The target is a head-tail adaptor protein from Sphingomonas, with this sequence: MSGAGLAGLLRERVTVSRGDPVRDAQGGVSAVFAPVGTVWAGCVPDGERRWRIAMRPCDVAVGDRIERVAMQLRVVRVLADPRMPDRITLFAEEEP

The binder is an antibody Fv, which starts as: VH: EVQLVESGGGLVQPGGSLRLSCAASGFTFSSKFMNWVRQAPGKGLEWVGFIRSKSQGDTTEYSTSVKGRFTISRDNSKNTLYLQMNSLRAEDTAVYYCARTHFGRGMEFWGQGTLVTVSS VL: DIQMTQSPSSLSASVGDRVTITCRASSSIDDLHWYQQKPGKAPKLLIYDVDELESGVPSRFSGSGSGTDYTLTISSLQPEDFATYYCQQDESVIQTFGQGTKLEIK

The site centers on the target loop from Arg56 to Val62, flanked by strand residues including Val16, Val36 and Val78, and by another loop carrying Pro85. The heavy chain covers most of this surface, while acidic light-chain residues pair with target Arg13 and Arg56. Numbering is sequential along each chain. All structures and changes in binding described here are computed, not measured. Each variant is made from the best design so far, the template.

## Heavy R52Y

Heavy Arg52, in CDR-H2, hydrogen-bonds to the backbone of target Pro85. The model's output for R52Y is severely impaired binding. The variant cannot be placed reliably on the target, perhaps because a rigid ring cannot reproduce the reach of arginine's flexible donor.

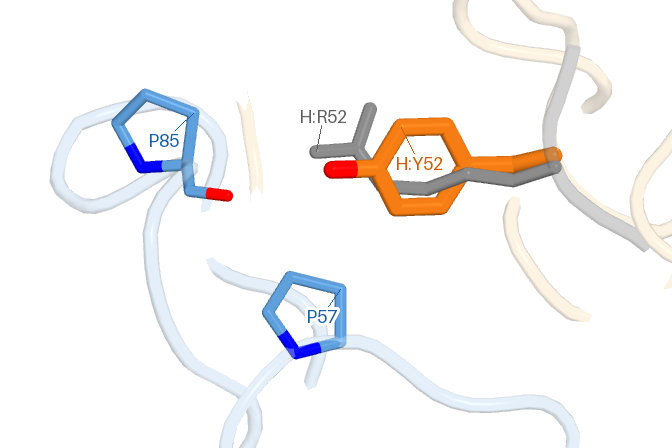
Heavy R52Y, overlaid on the template's pose, with the old side chain gray, the new one orange, and target Pro57 and Pro85 blue. Here and below, any dashes link polar atoms that lie close in one sampled model; a bond that most other predictions lack is treated as absent in the text.

## Heavy S55E and light E91H

Heavy Ser55 in CDR-H2 grazes target Val60, while light Glu91 in CDR-L3 holds target Arg56 through a salt bridge, packing and a backbone hydrogen bond. For S55E with E91H, the model expects binding to rise, and this variant becomes the template.

Heavy Glu55 lies against target Ala61 and Val62 and bonds to the Val62 backbone. Light His91 trades the salt bridge for a hydrogen bond and keeps the other contacts. Wider coverage of the central loop may explain the gain, but neither mutation can be credited alone.

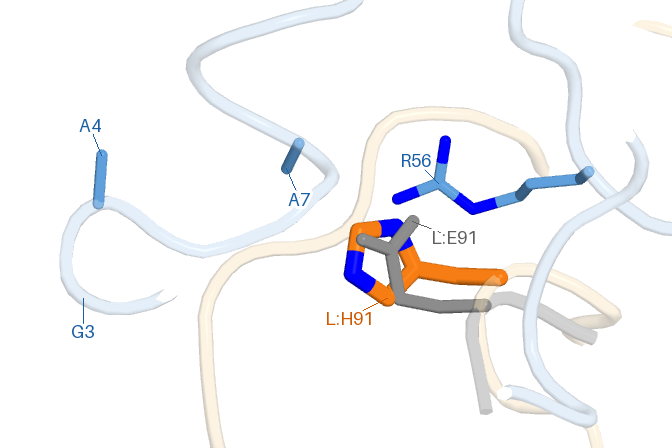
Light E91H beside target Arg56, with Gly3, Ala4 and Ala7.

## Heavy Q56N

Heavy Gln56 in CDR-H2 bonds to the target backbone at Cys58 and Val60 and rests against Val78 and Ala80. The predicted effect of Q56N on binding is strongly detrimental. No dependable pose emerges. Asparagine keeps the amide but is a methylene shorter, which suggests that reach matters.

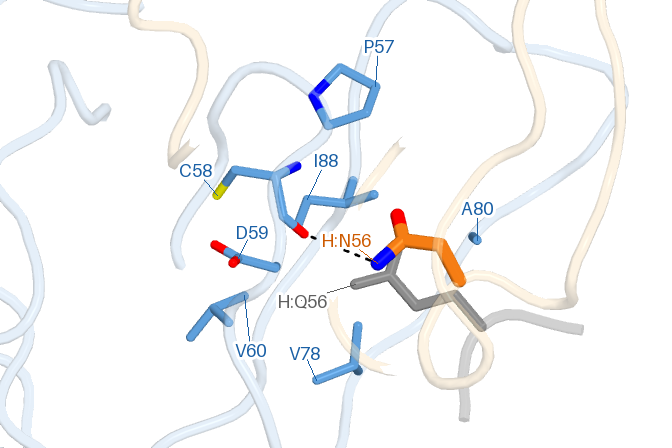
Heavy Q56N among target Cys58, Val60, Val78 and Ala80.

## Heavy R52V

R52V puts a small branched side chain where heavy Arg52 bonds to target Pro85. The model reports greatly impaired binding. The complex has no well-defined arrangement, plausibly because valine offers neither the length nor the donor for that bond.

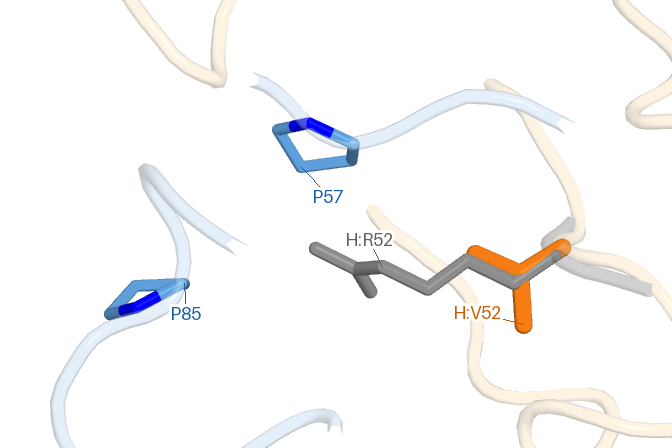
Heavy R52V near target Pro57 and Pro85.

## Heavy R52P

Proline now replaces heavy Arg52, the partner of the target Pro85 backbone. For R52P, the model expects binding to fall. The proline makes no lasting target contact, and heavy Phe103 loses target Cys58, although heavy Gln56 picks up target Ile88. The missing arginine bond is again a likely cost; why proline fares less badly than valine or tyrosine is unclear.

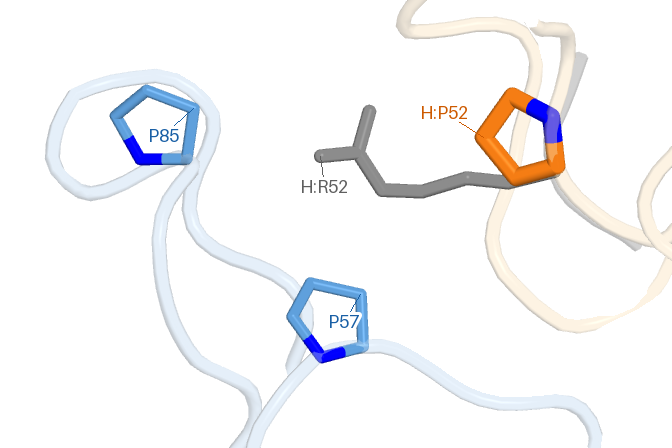
Heavy R52P with target Pro57 and Pro85.

## Heavy F103I

Heavy Phe103 in CDR-H3 spreads over target Val16, Val36, Gly37, Val39 and Cys58 through Val60. The predicted effect of F103I is strongly favorable, and the mutation joins the template.

Isoleucine touches only target Val16, Val36, Asp59 and Val60. Backbone hydrogen bonds appear from heavy Phe33 to target Asp59 and from light Asp30 to target Trp40, while heavy Lys32 loses its salt bridge to Asp59. A more compact hydrophobe probably fits this valine-rich patch better, letting neighboring loops settle.

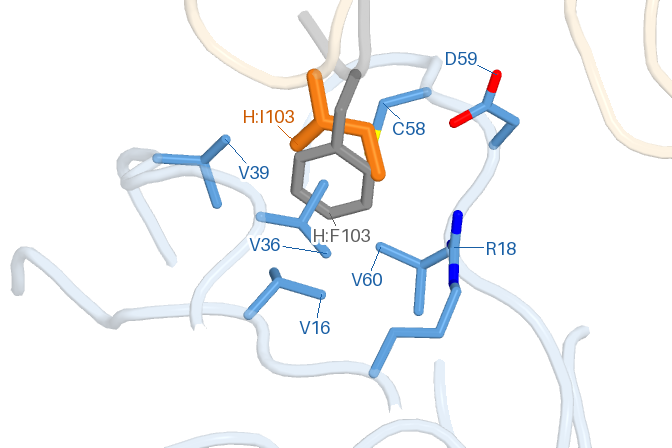
Heavy F103I against target Val16, Val36, Asp59 and Val60.

## Heavy R105K

Heavy Arg105 in CDR-H3 bonds to the target Val36 backbone in the starting design, but has no stable contact in the template. The model's output for R105K is essentially unaltered binding, so arginine stays. Lysine only brushes Val36, consistent with a peripheral position that accepts either cation.

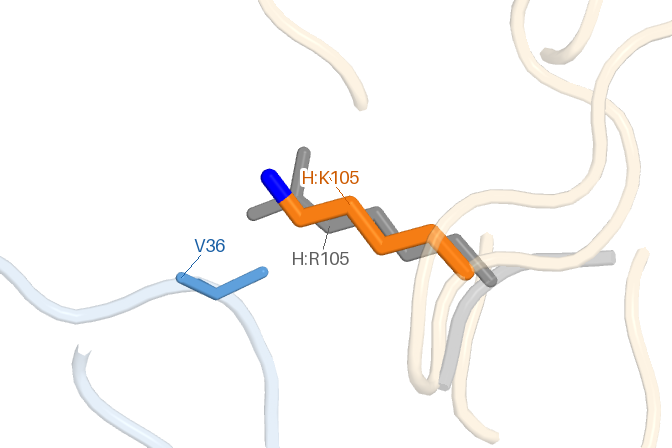
Heavy R105K beside target Val36.

## Heavy I103R

Heavy Ile103 sits against target Val16, Val36, Asp59 and Val60. For I103R, the model expects binding to fall sharply. Arginine keeps only the Val36 contact and forms no salt bridge with Asp59. Its charged group is probably costly to accommodate among the valines.

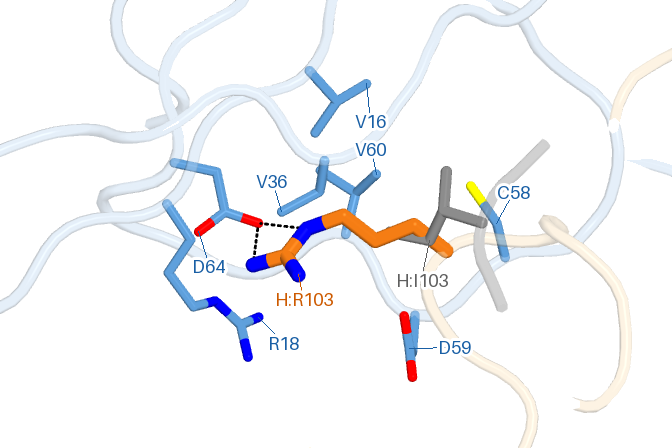
Heavy I103R among target Val16, Arg18, Val36, Asp59 and Val60.

## Heavy Q56L

Heavy Gln56 combines bonds to the target's central loop with packing against target Val78 and Ala80. The computed effect of Q56L is highly detrimental. The model finds no convincing placement. Leucine could supply nonpolar contact, so the missing amide is the likely problem.

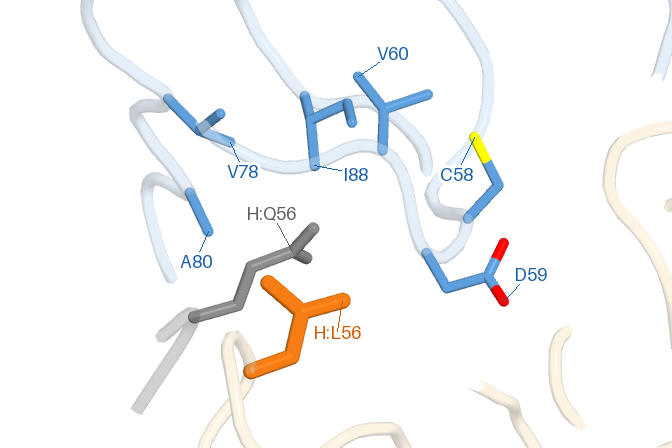
Heavy Q56L with target Cys58, Val60, Val78 and Ala80.

## Heavy R52Y on the current template

R52Y recurs, now alongside heavy Glu55, heavy Ile103 and light His91, with heavy Arg52 still bonded to target Pro85 beforehand. The model reports severely impaired binding. Again there is no reliable pose, suggesting that the intervening mutations have not relieved the dependence on arginine.

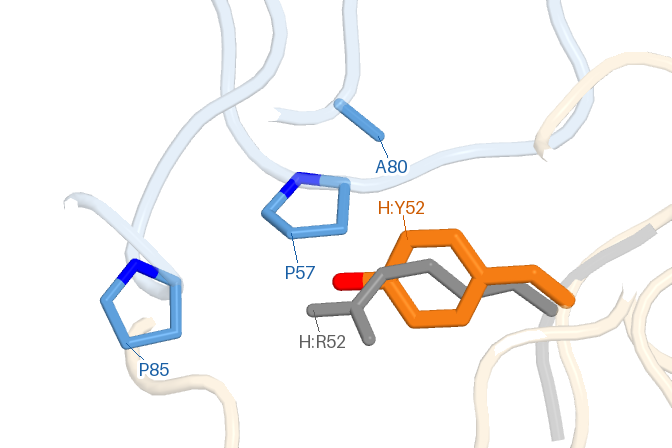
Heavy R52Y near target Pro57, Ala80 and Pro85.

## Heavy G104D

Heavy Gly104 in CDR-H3 lightly touches target Thr38 and Val39. For G104D, binding is expected to fall. Aspartate leans on Val39, but the backbone bond between heavy Phe33 and target Asp59 disappears. Adding a charged side chain beside a nonpolar residue may shift how the antibody sits.

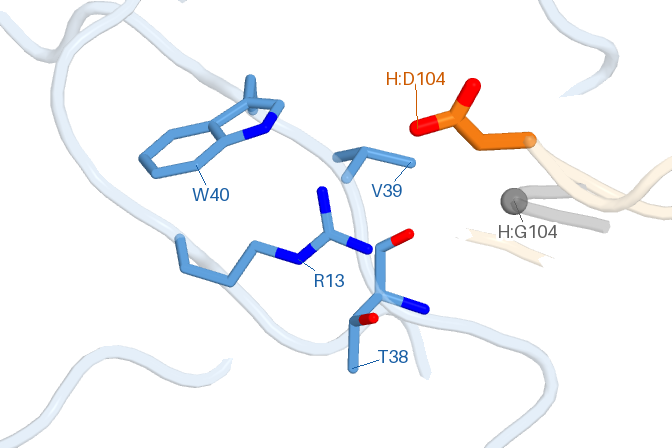
Heavy G104D beside target Arg13, Thr38, Val39 and Trp40.

## Heavy F33K

Heavy Phe33 in CDR-H1 lies across target Pro57, Cys58 and Asp59, with a backbone bond to Asp59. The predicted effect of F33K is strongly detrimental. Lysine retains that bond and adds another to the Pro57 backbone, but loses the packing. A polar contact apparently cannot replace the ring's broad surface.

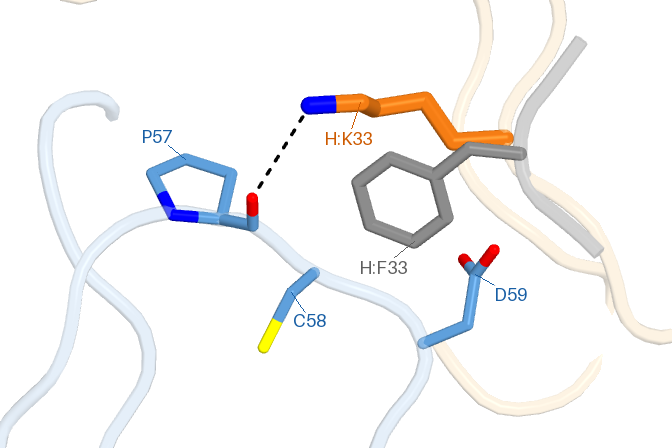
Heavy F33K over target Pro57, Cys58 and Asp59.

## Heavy F33L and T101N

Heavy Phe33 covers target Pro57 through Asp59, and heavy Thr101 in CDR-H3 just reaches Asp59. The model's output for F33L with T101N is impaired binding.

Leucine keeps the backbone bond but packs only against Pro57, and heavy Asn101 remains marginal. New contacts from heavy Phe50 to target Pro57 and heavy Glu61 to target Pro85 do not compensate. Reduced loop coverage is a plausible cause, though the mutations are not separated.

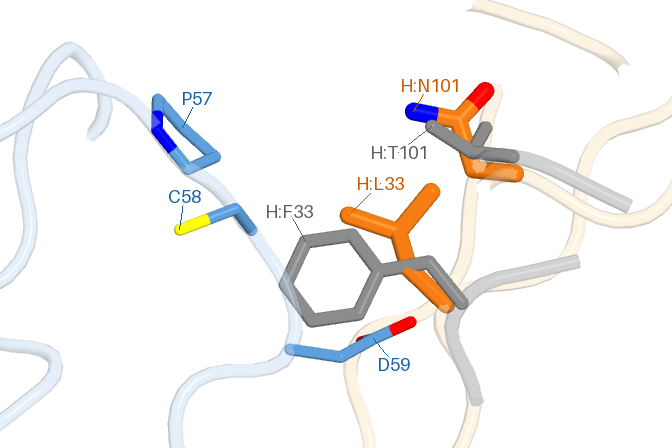
Heavy F33L and T101N with target Pro57, Cys58 and Asp59.

## Heavy Q56Y and light V93N

Heavy Gln56 bonds to target Cys58 and Val60, while light Val93 in CDR-L3 rests on target Pro85 and Asp86. For Q56Y with V93N, the model expects binding to fall steeply. There is no trustworthy pose to inspect. The other Gln56 substitutions make tyrosine a suspect, but the light-chain mutation may contribute.

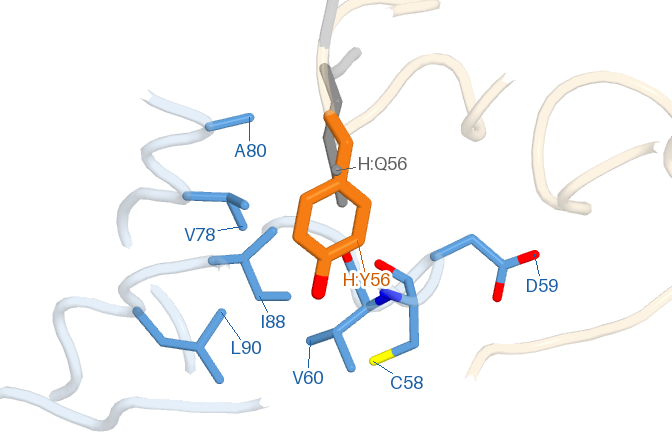
Heavy Q56Y, overlaid on the template's pose, among target Cys58, Val60, Val78, Ala80 and Ile88.

## Heavy S31N and F33N

In CDR-H1, heavy Ser31 skims target Asp59, and heavy Phe33 covers target Pro57 through Asp59. The modelled effect of S31N with F33N is strongly detrimental.

Heavy Asn31 only grazes target Arg18 and Asp59. Heavy Asn33 holds Asp59 but gives up Pro57 and Cys58, while heavy Arg105 regains its bond to target Val36. Loss of the ring would fit the earlier variants, although S31N cannot be excluded as a cause.

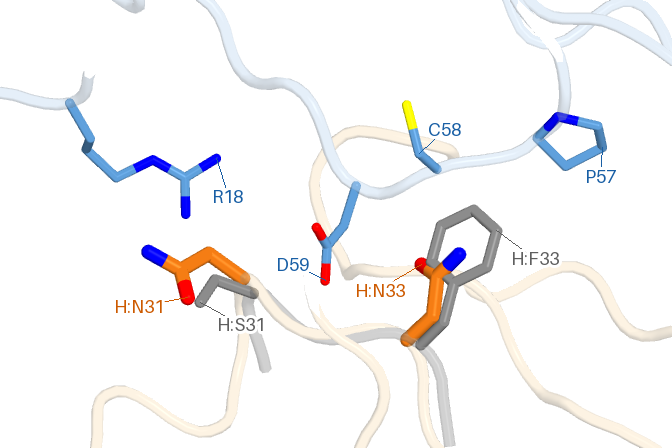
Heavy S31N and F33N near target Arg18, Pro57, Cys58 and Asp59.

## Heavy F50Y

Heavy Phe50 in CDR-H2 makes glancing contact with target Pro57. The model reports practically unaltered binding for F50Y, and the template keeps phenylalanine. Tyrosine touches Pro57 just as lightly, and heavy Arg52 now packs there too. The added hydroxyl seems to find no target partner.

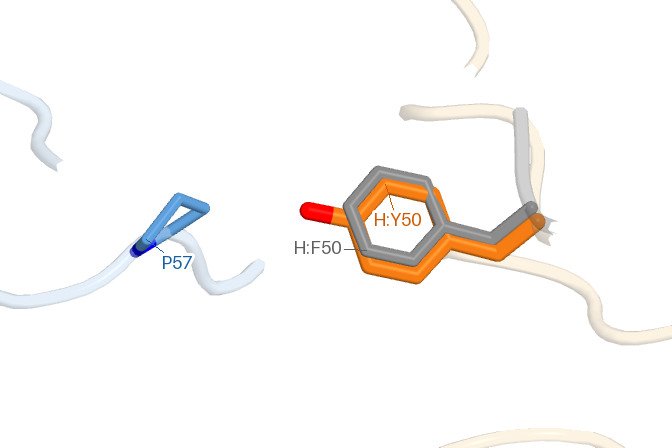
Heavy F50Y beside target Pro57.

## Heavy S53Y

Heavy Ser53 in CDR-H2 scarcely contacts target Asp59. For S53Y, the model expects binding to fall a long way. Tyrosine presses against Asp59 and bonds to the target Val60 backbone, but heavy Glu55 loses its packing on target Ala61 and its bond to Val62. The bulky ring may gain its contacts by displacing more useful ones.

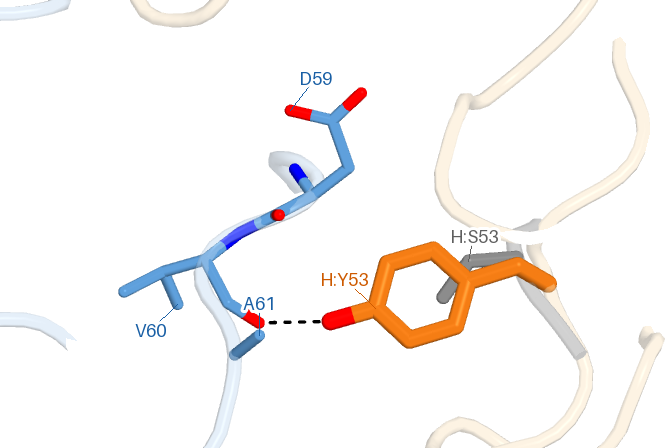
Heavy S53Y with target Asp59, Val60 and Ala61.

## Heavy E108L

Heavy Glu108 in CDR-H3 has no persistent contact with the target. The predicted effect of E108L is favorable, and the mutation is kept. Leucine has no such contact either, so the interface does not explain the gain; an indirect effect on loop shape or charge is possible.

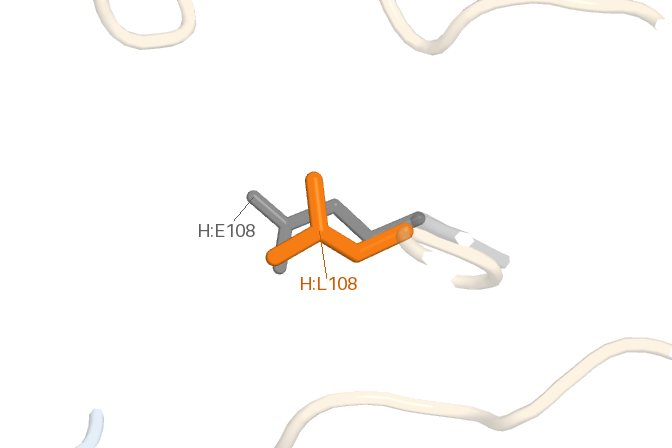
Heavy E108L, with no target residue close enough to draw.

## The resulting design

The best design carries heavy S55E, F103I and E108L with light E91H. It has a confidently modelled interface and is predicted to bind far better than the start.

Its sequence is: VH: EVQLVESGGGLVQPGGSLRLSCAASGFTFSSKFMNWVRQAPGKGLEWVGFIRSKEQGDTTEYSTSVKGRFTISRDNSKNTLYLQMNSLRAEDTAVYYCARTHIGRGMLFWGQGTLVTVSS VL: DIQMTQSPSSLSASVGDRVTITCRASSSIDDLHWYQQKPGKAPKLLIYDVDELESGVPSRFSGSGSGTDYTLTISSLQPEDFATYYCQQDHSVIQTFGQGTKLEIK

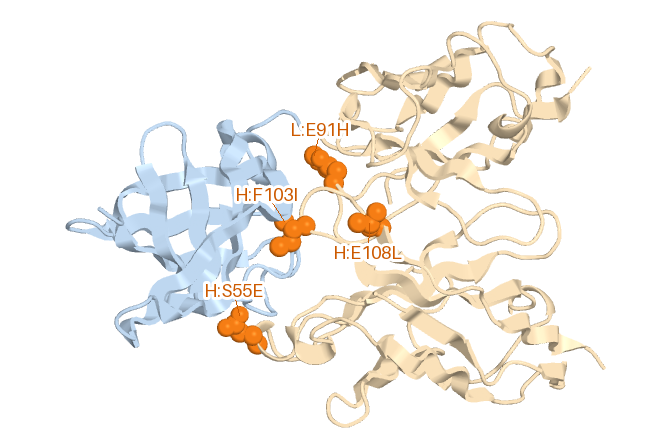
The whole final complex, with the target pale blue, the binder pale orange and the side chains that differ from the start as orange spheres.

## What this target wants from a binder

The predictions favor a binder that hydrogen-bonds to the target's loop backbones while covering the adjacent nonpolar surface. Heavy position 52 prefers arginine's long donor, reaching target Pro85, and heavy 56 a glutamine-length amide, reaching target Cys58. Heavy 33 does best with a phenyl ring across target Pro57 through Asp59. At heavy 103, isoleucine suits the target's valine patch much better than phenylalanine or arginine.

Around that core, the predictions favor heavy Glu55 and light His91 as a pair, engaging target Val62 and Arg56 respectively, and leucine at heavy 108. Light Asp30 and Asp49 supply salt bridges to target Arg56 and Arg13, though neither is tested by mutation. Heavy 50 and 105 tolerate conservative changes without predicted benefit.

The model disfavors replacing heavy Arg52 or Gln56, putting positive charge at heavy 33 or 103, and introducing a bulky ring at heavy 53 or aspartate at heavy 104. A new contact is worth judging by what it displaces nearby.